A nanobody against a PTS sugar transporter subunit IIB, swap by swap

The starting design was a 123-residue nanobody that sat mainly against one helix of its target, a PTS sugar transporter subunit IIB from Oscillospiraceae. None of these binders was made or tested, so every structure and outcome here was computed rather than measured.

Target sequence: MDITSKKFNILACCAAGNGCCQLVSLKVKRVFTKLGLKCNVEANTVSVGKAIGQKYDVVYCSVSLEPQFADAKRKGAHVIPLKNIMSEAEIEEKTRAYLDELSKA

Starting nanobody: QVQLVESGGGLVQAGGSLRLSCAASGRTFSAYGFAWFRQAPGKEREFVAAVDRDDITIYADSVKGRFTISRDNAKNTVFLQMNSLKPEDTAVYYCAAWEDPDDYDSDEPELYWGQGTQVTVSS

Structure prediction before any mutation:
Amino acid sequence: MDITSKKFNILACCAAGNGCCQLVSLKVKRVFTKLGLKCNVEANTVSVGKAIGQKYDVVYCSVSLEPQFADAKRKGAHVIPLKNIMSEAEIEEKTRAYLDELSKA
Amino acid sequence: QVQLVESGGGLVQAGGSLRLSCAASGRTFSAYGFAWFRQAPGKEREFVAAVDRDDITIYADSVKGRFTISRDNAKNTVFLQMNSLKPEDTAVYYCAAWEDPDDYDSDEPELYWGQGTQVTVSS
């Protein structure tokens, strides 16, 4: 798949929908911008995100919250769990892995 | 440490505009990310908009298309341009800042808060 022309719809989910969710969204958007990719990043609570995650190209969340996305994954959601939601390096590493897999499809 | 002072709040009629300012002093301004939050009476503080050290921005869905966050590193100031204001935008608006490294040693950045500025939108 040619990913360079795609605009990615991205969801960042945090436990309580507090300000940390938005900081994760900034880091994710920063990573996509560094990679030269187009994106729209939205932030929401886990309770909303677990119901709508399959509508996005990719969902970022902490590893502790990943089990709550089991139903969304069954419906086709791609979920990237993060050990440290504020690590740009971890976000970039896992994003590159996702993009590599996507481009081989 | 960074110190933040908001200004520009006031009373405005629905459909009107306001521009909030957040003056930052202390450590190097350009290494910080900044955000606006707001808190209406009886509600929890909620996110409005954020800008990182490289001008990457994000917005709450409720303000997209109406509000614009920006920063001026030469003036050590962050702005929130608020257009098409609604009574639901009535709140105390707070500027917040965090040190914005490439990588955090912790997954919970420390936020520095201003004292807030009142915005009241009448119908």
């Amino acid at each position: 798949m040619d990913i360079t022309s795609k605009k990615f719809n991205i969801l960042a989910c945090c436990a309580a929908g507090n300000g940390c969710c938005q900081l994760v969204s900034l880091k994710v958007k920063r990573v996509f911008t560094k990679l030269g990719l187009k994106c729209n990043v939205e932030a929401n609570t886990v309770s909303v995100g677990k119901a709508i995650g399959q509508k996005y190209d990719v969902v970022y969340c902490s590893v502790s919250l990943e089990p709550q996305f089991a139903d969304a994954k069954r419906k086709g959601a791609h979920v990237i769990p993060l050990k440290n939601i504020m690590s740009e390096a971890e976000i970039e590493e896992k994003t590159r892995a996702y993009l590599d897999e996507l481009s081989k499809a | 440490q960074v110190q933040l002072v908001e200004s520009g709040g006031g009373l405005v009629q629905a459909g009107g505009s306001l521009r909030l300012s957040c003056a930052a002093s202390g450590r190097t301004f350009s290494a910080y990310g900044f955000a606006w939050f707001r808190q209406a009476p009886g509600k929890e503080r909620e996110f409005v908009a954020a800008v990182d050290r490289d001008d990457i921005t994000i917005y709450a869905d409720s303000v997209k298309g109406r509000f614009t966050i920006s920063r001026d590193n030469a003036k050590n100031t962050v702005f929130l341009q608020m257009n098409s204001l609604k009574p639901e935008d009535t709140a105390v608006y707070y500027c917040a800042a965090w040190e914005d490294p490439d990588d955090y040693d912790s997954d919970e950045p420390e936020l520095y808060w201003g004292q807030g500025t009142q915005v009241t939108v009448s119908s």

Numbering runs sequentially along each chain, not by an antibody scheme. The binder's framework residues F37 and F47 rested on target G19 and Q22. CDR2 covered target L26, K29 and R30, while CDR3 reached from target L23 and K27 across to the stretch from N84 to A89. Each trial was made from the best design so far, called the parent sequence, and compared with it.

Trial 1 was E108Y, in CDR3, where the glutamate had no lasting contact with the target. Adding it was predicted to tighten binding, and it entered the parent sequence. The tyrosine packed against target C20, I85 and M86. An aromatic ring probably suited that nonpolar patch much better than a carboxylate, which is costly to strip of water.

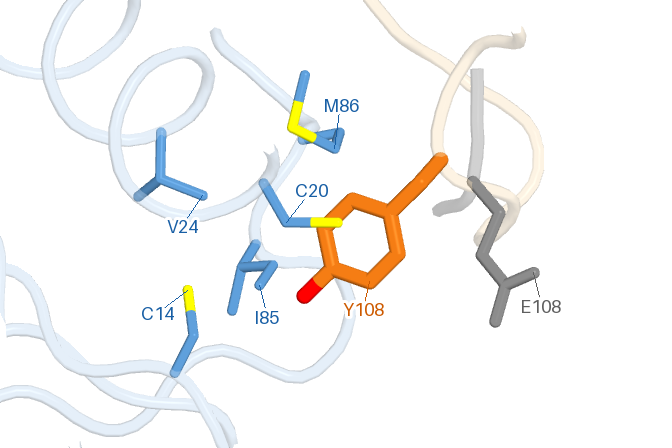
E108Y beside target C20, I85 and M86, with the old side chain gray, the new one orange and target residues blue. The close-ups each come from a single predicted structure, whose polar contacts are dashed; only those that persist from model to model count as bonds in the text.

Trial 2 was I58V/D105E. Binder I58, in CDR2, lay against target Q22 and L26, and D105, in CDR3, only grazed target N84. The change seemed to do essentially nothing to predicted binding and was not kept. Valine touched target S25 and L26, while E105 found no regular partner. Both swaps were conservative, and one small hydrophobic contact apparently replaced another.

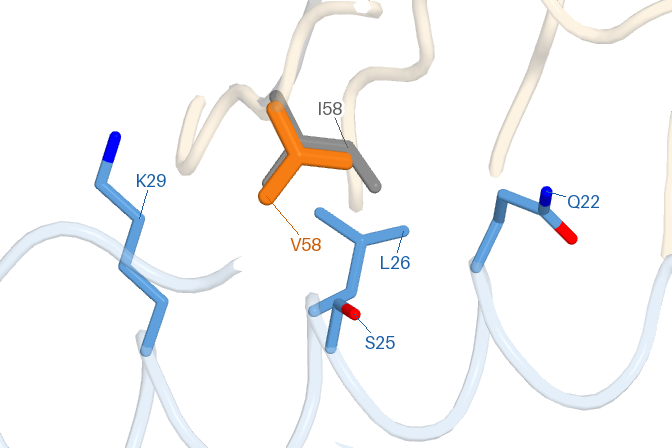
I58V with target Q22, S25, L26 and K29.

Trial 3 was T57Y/D103L. Binder T57, in CDR2, hydrogen-bonded through its backbone to target K29. D103, in CDR3, sat against target S87 and hydrogen-bonded to it and to the backbone of E88 and A89. Carrying both swaps, the modelled complex appeared far less stable than the parent. No reliable binding geometry emerged. Leucine cannot make the aspartate's side-chain hydrogen bonds, a plausible cause, although the bulky tyrosine may have contributed.

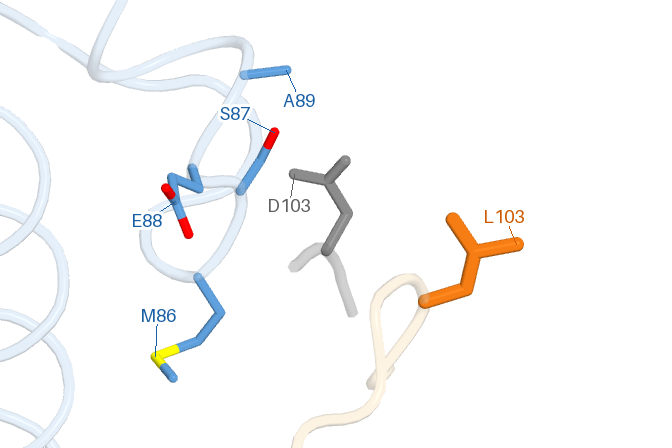
D103L overlaid on the earlier design's pose, with target M86, S87, E88 and A89.

Trial 4 was Y104K/P109R, both in CDR3. The tyrosine packed against target K27 and M86, with a backbone hydrogen bond to N84, and the proline touched target L23. Taken together, the swaps appeared to disfavor binding strongly in the prediction. The binder could not be placed with confidence. Putting positive charges on a largely nonpolar surface, close to target K27, was the likely problem.

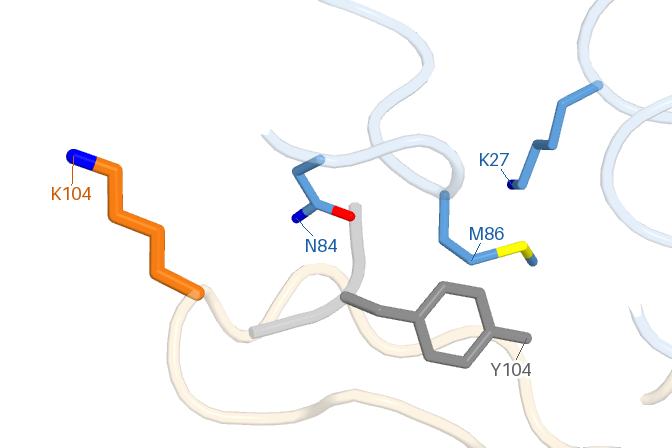
Y104K overlaid on the earlier design's pose, with target K27, N84 and M86.

Trial 5 brought in R53K/D102S. Binder R53, in CDR2, sat near the like charges of target K27 and R30. D102, in CDR3, made backbone hydrogen bonds to target K27 and E88, despite sharing the latter's charge. The pair was predicted to hurt binding badly. K53 remained near target R30, and S102 only brushed target K27, E88 and A89. Binder I56 gained a contact with target L26 and D100 a salt bridge with R30, but these probably could not make up for the lost backbone bonds.

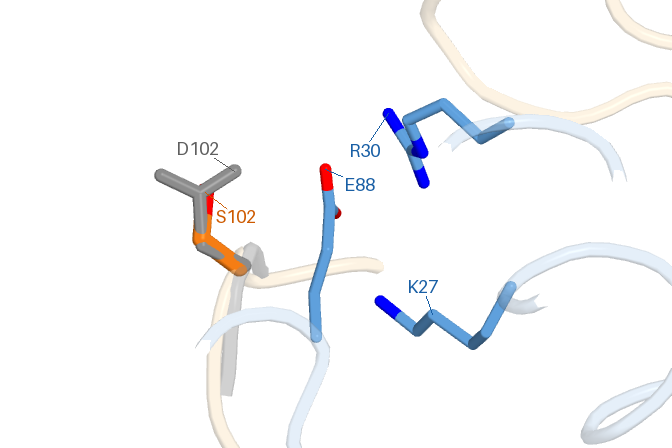
D102S with target K27, R30 and E88.

Trial 6 was I58V/P101L. The isoleucine touched target Q22 and L26, and the CDR3 proline's backbone hydrogen-bonded to target K27. Adding these swaps was expected to make binding tighter, and both joined the parent sequence. V58 lay against target S25 and L26, L101 kept the backbone bond, and binder I56 gained contact with target L26. The result in trial 2 made P101L the likelier contributor, perhaps by relaxing the loop, but it was never tried alone and its contacts offered no explanation.

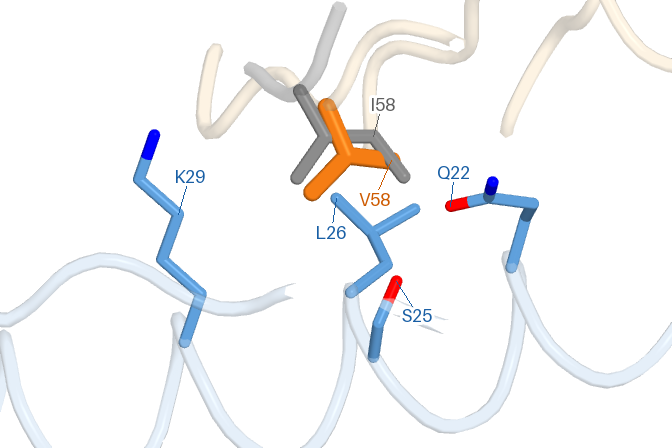
I58V with target Q22, S25, L26 and K29.

Trial 7 was A50Y/Y108V. Binder A50, in CDR2, just reached target L26, while Y108 rested on target C20 and I85. The change seemed to hurt predicted binding severely. There was no dependable pose to inspect. Valine may have been too short to cover the tyrosine's patch, or a ring at position 50 may have crowded the target helix.

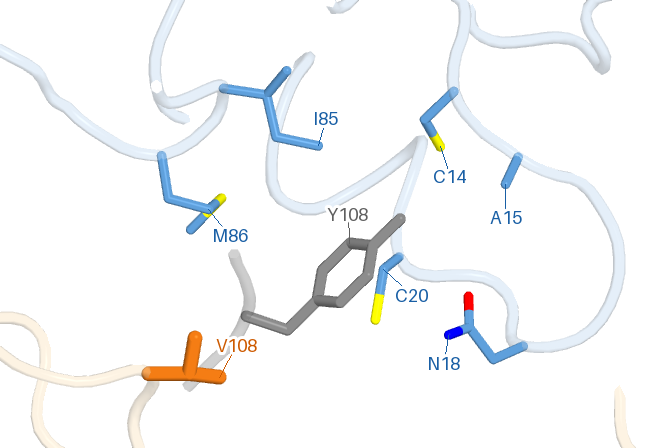
Y108V overlaid on the earlier design's pose, with target C20, I85 and M86.

Trial 8 was V58L/S106Q. The valine contacted target S25 and L26, and the CDR3 serine skimmed target N84. With both swaps, the computed complex appeared about as stable as the parent, which stayed unchanged. L58 shifted onto target Q22 and S25, and Q106 had no consistent contact. Position 58 seemed to accommodate several aliphatic shapes.

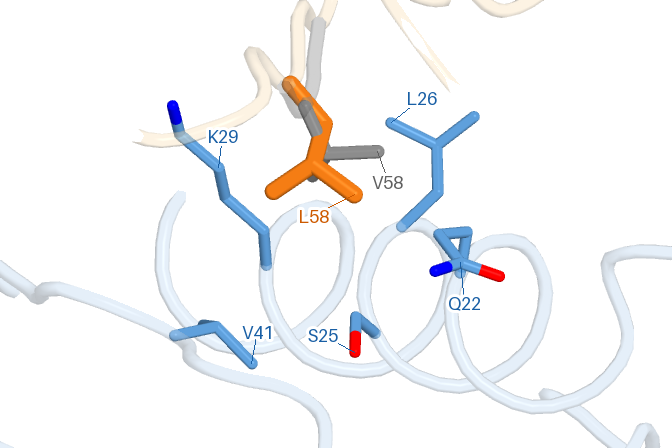
V58L with target Q22, S25, L26 and K29.

Trial 9 was D103T/P109D. Binder D103 packed against target S87 and hydrogen-bonded to it and to the E88 backbone, while P109 lay on target L23 and M86. As a pair, they were predicted to disfavor binding heavily. The model gave no trustworthy arrangement. Threonine may have been a poor substitute for a carboxylate, and the new aspartate would have brought charge against two hydrophobic side chains.

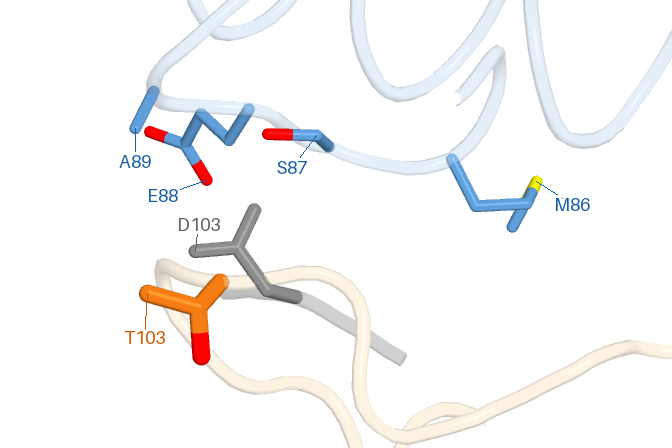
D103T with target M86, S87, E88 and A89.

Trial 10 took up S106Q alone, where the serine had only a glancing contact with target N84. Predicted binding hardly changed, and the swap was left out. Glutamine made the same marginal contact, suggesting that this position lay at the rim. It also implied that V58L had been roughly neutral in trial 8.

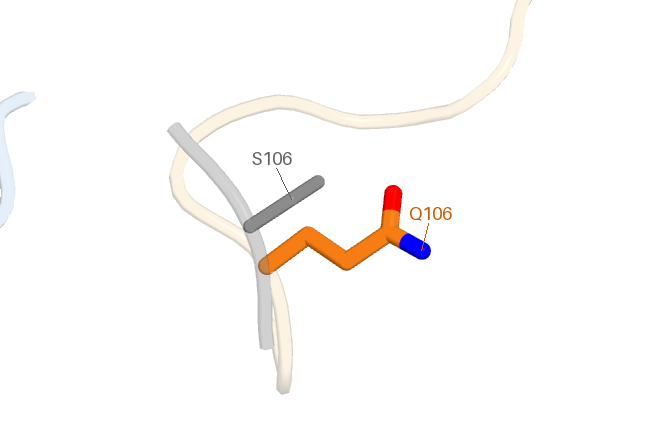
S106Q, with no target residue near enough to be drawn.

Trial 11 was D54L/D103E. Binder D54, in CDR2, packed against target R30 and formed a salt bridge with it. D103 held target S87 and the E88 backbone. Adding the pair was predicted to strengthen binding, and both swaps went into the parent sequence. L54 still lay against target R30, whose salt bridge was taken up by binder D100. E103 kept the contacts with target S87 and hydrogen-bonded to the A89 backbone. Binder D102 also settled against target E88, and R53 no longer sat near target K27. Leucine may have suited the arginine's nonpolar stem while glutamate preserved the useful carboxylate, but neither could be credited separately.

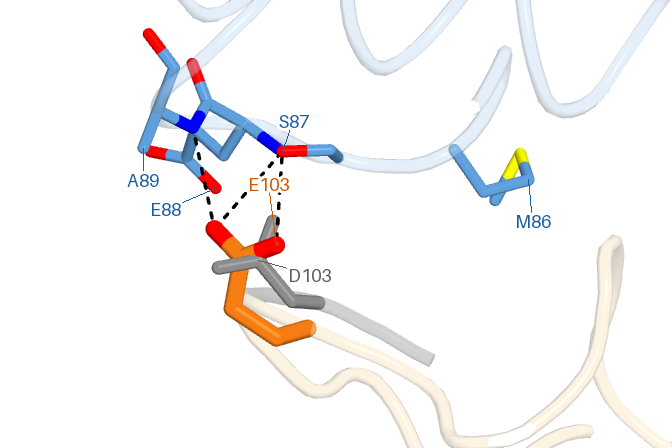
D103E with target M86, S87, E88 and A89.

Trial 12 was D102Y/P109I. Binder D102 made backbone hydrogen bonds to target K27 and E88 and packed against E88, and P109 touched target L23 and M86. The change seemed to do great harm to modelled binding. Y102 packed against target E88 and A89, bonded to their backbones and reached E92, but lost K27, while I109 kept only target M86. Binder D100 gained a salt bridge with target K27, and Y104 and S106 gained backbone bonds to target N84. Meanwhile, V58 left target S25, and E103 lost its packing on target S87 and its bond to A89. The new contacts probably came at the cost of a well-seated loop.

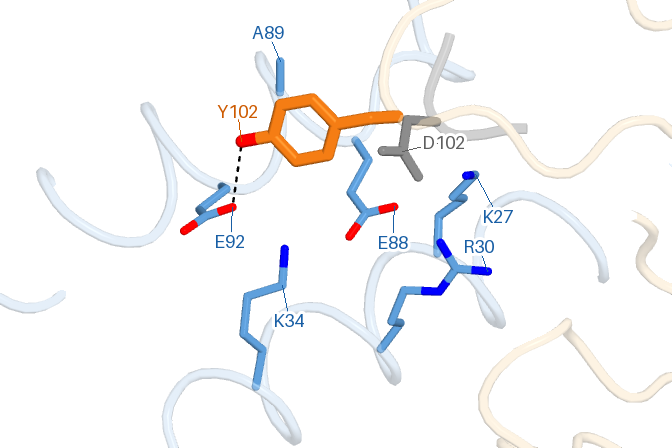
D102Y with target K27, E88, A89 and E92.

Trial 13 was T57I/L101M. The old residues made backbone hydrogen bonds to target K29 and K27, respectively. Carrying these swaps, the predicted complex appeared roughly as stable as the parent, and they were not adopted. Both bonds survived, presumably because main-chain contacts depend little on the side chain.

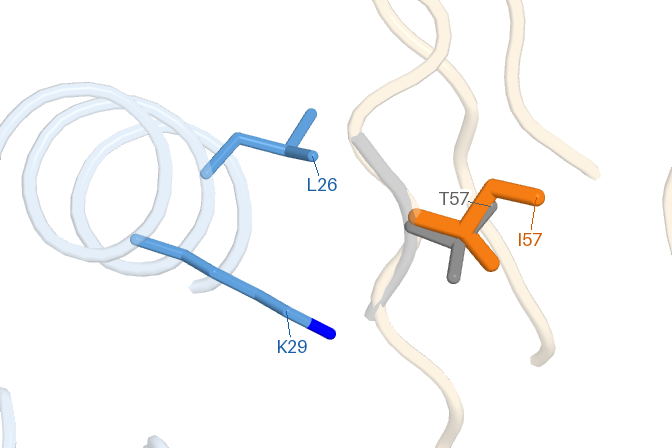
T57I with target L26 and K29.

Trial 14 was D100Q, in CDR3, where the aspartate formed a salt bridge with target R30. Taken on its own, it appeared to disfavor binding sharply in the model. No convincing pose was found. Glutamine is polar but neutral, so the result pointed to a need for negative charge beside this basic part of the helix.

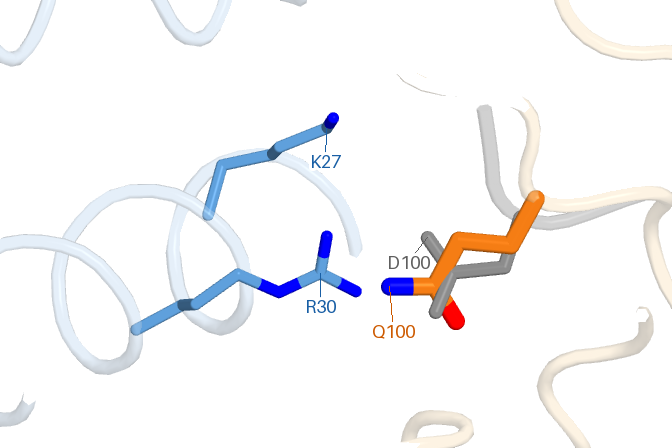
D100Q overlaid on the earlier design's pose, with target K27 and R30.

Trial 15 turned to D52G/W98Y. Binder D52, in CDR2, touched target L26 and formed a salt bridge with R30, while W98, in CDR3, covered target L23 and L26. The pair was predicted to hurt binding greatly. Glycine scarcely reached target L26, and tyrosine retained only L23. Binder L54 also came away from target R30, and D102 stopped packing against target E88. Losing both a salt bridge and the cover over L26 likely loosened the interface, though the two effects could not be separated.

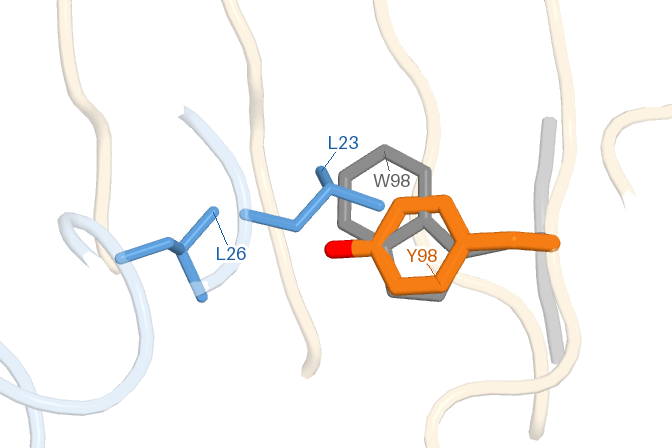
W98Y with target L23 and L26.

Trial 16 was T57A/D100N. The threonine's backbone bonded to target K29, and the aspartate paired with target R30. Adding these swaps was expected to make binding much weaker. A57 kept its backbone bond, but N100 had no stable partner, and binder D52 also lost its salt bridge with target R30. Asparagine is nearly the same shape as aspartate, so this result, alongside D100Q, suggested that charge was what mattered.

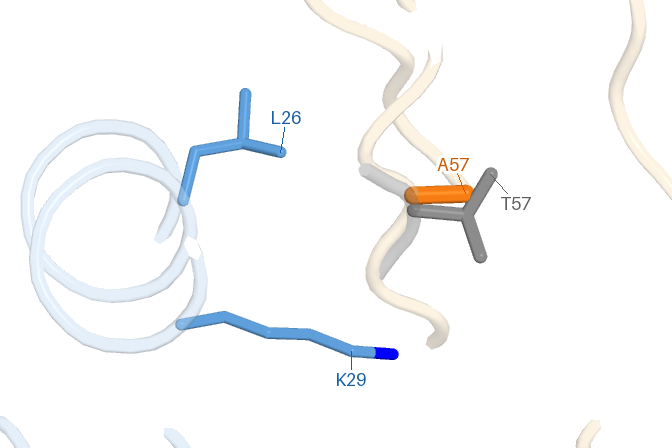
T57A with target L26 and K29.

The best design overall came from trial 11 and carried D54L/I58V/P101L/D103E/E108Y. It was predicted to bind far better than the starting design, with a confidently modelled interface.

Final nanobody: QVQLVESGGGLVQAGGSLRLSCAASGRTFSAYGFAWFRQAPGKEREFVAAVDRLDITVYADSVKGRFTISRDNAKNTVFLQMNSLKPEDTAVYYCAAWEDLDEYDSDYPELYWGQGTQVTVSS

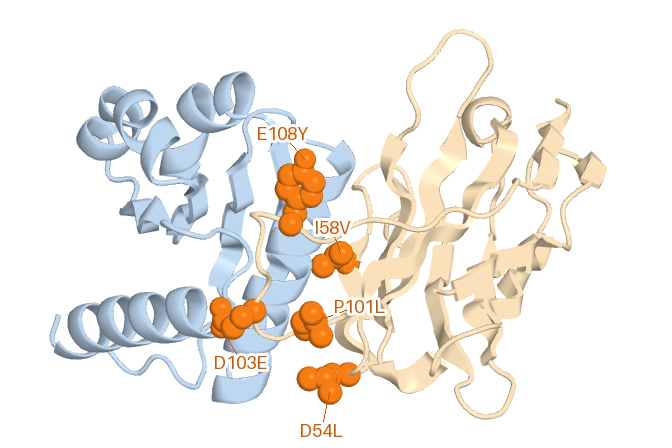
The whole final complex, with the target pale blue, the binder pale orange and side chains that differ from the start as orange spheres.

For this target, the predictions favored hydrophobic cover over target C20, L23, L26 and M86, supplied by binder W98, Y104, Y108 and P109 with help from CDR2. They also favored acids at binder positions 52 and 100 facing target R30, aspartate at 102 for backbone bonding to target K27 and E88, and a carboxylate at 103 beside target S87. The evidence was cleanest for Y108 and D100, where single swaps isolated the effect. Binder position 58 accepted several aliphatic residues, 101 took leucine or methionine, and 105 and 106 seemed to matter little. The models argued against neutralizing D100 and, less directly because the swaps came in pairs, against replacing D102 or P109, enlarging A50, shrinking the aromatics or putting charge on the hydrophobic patches.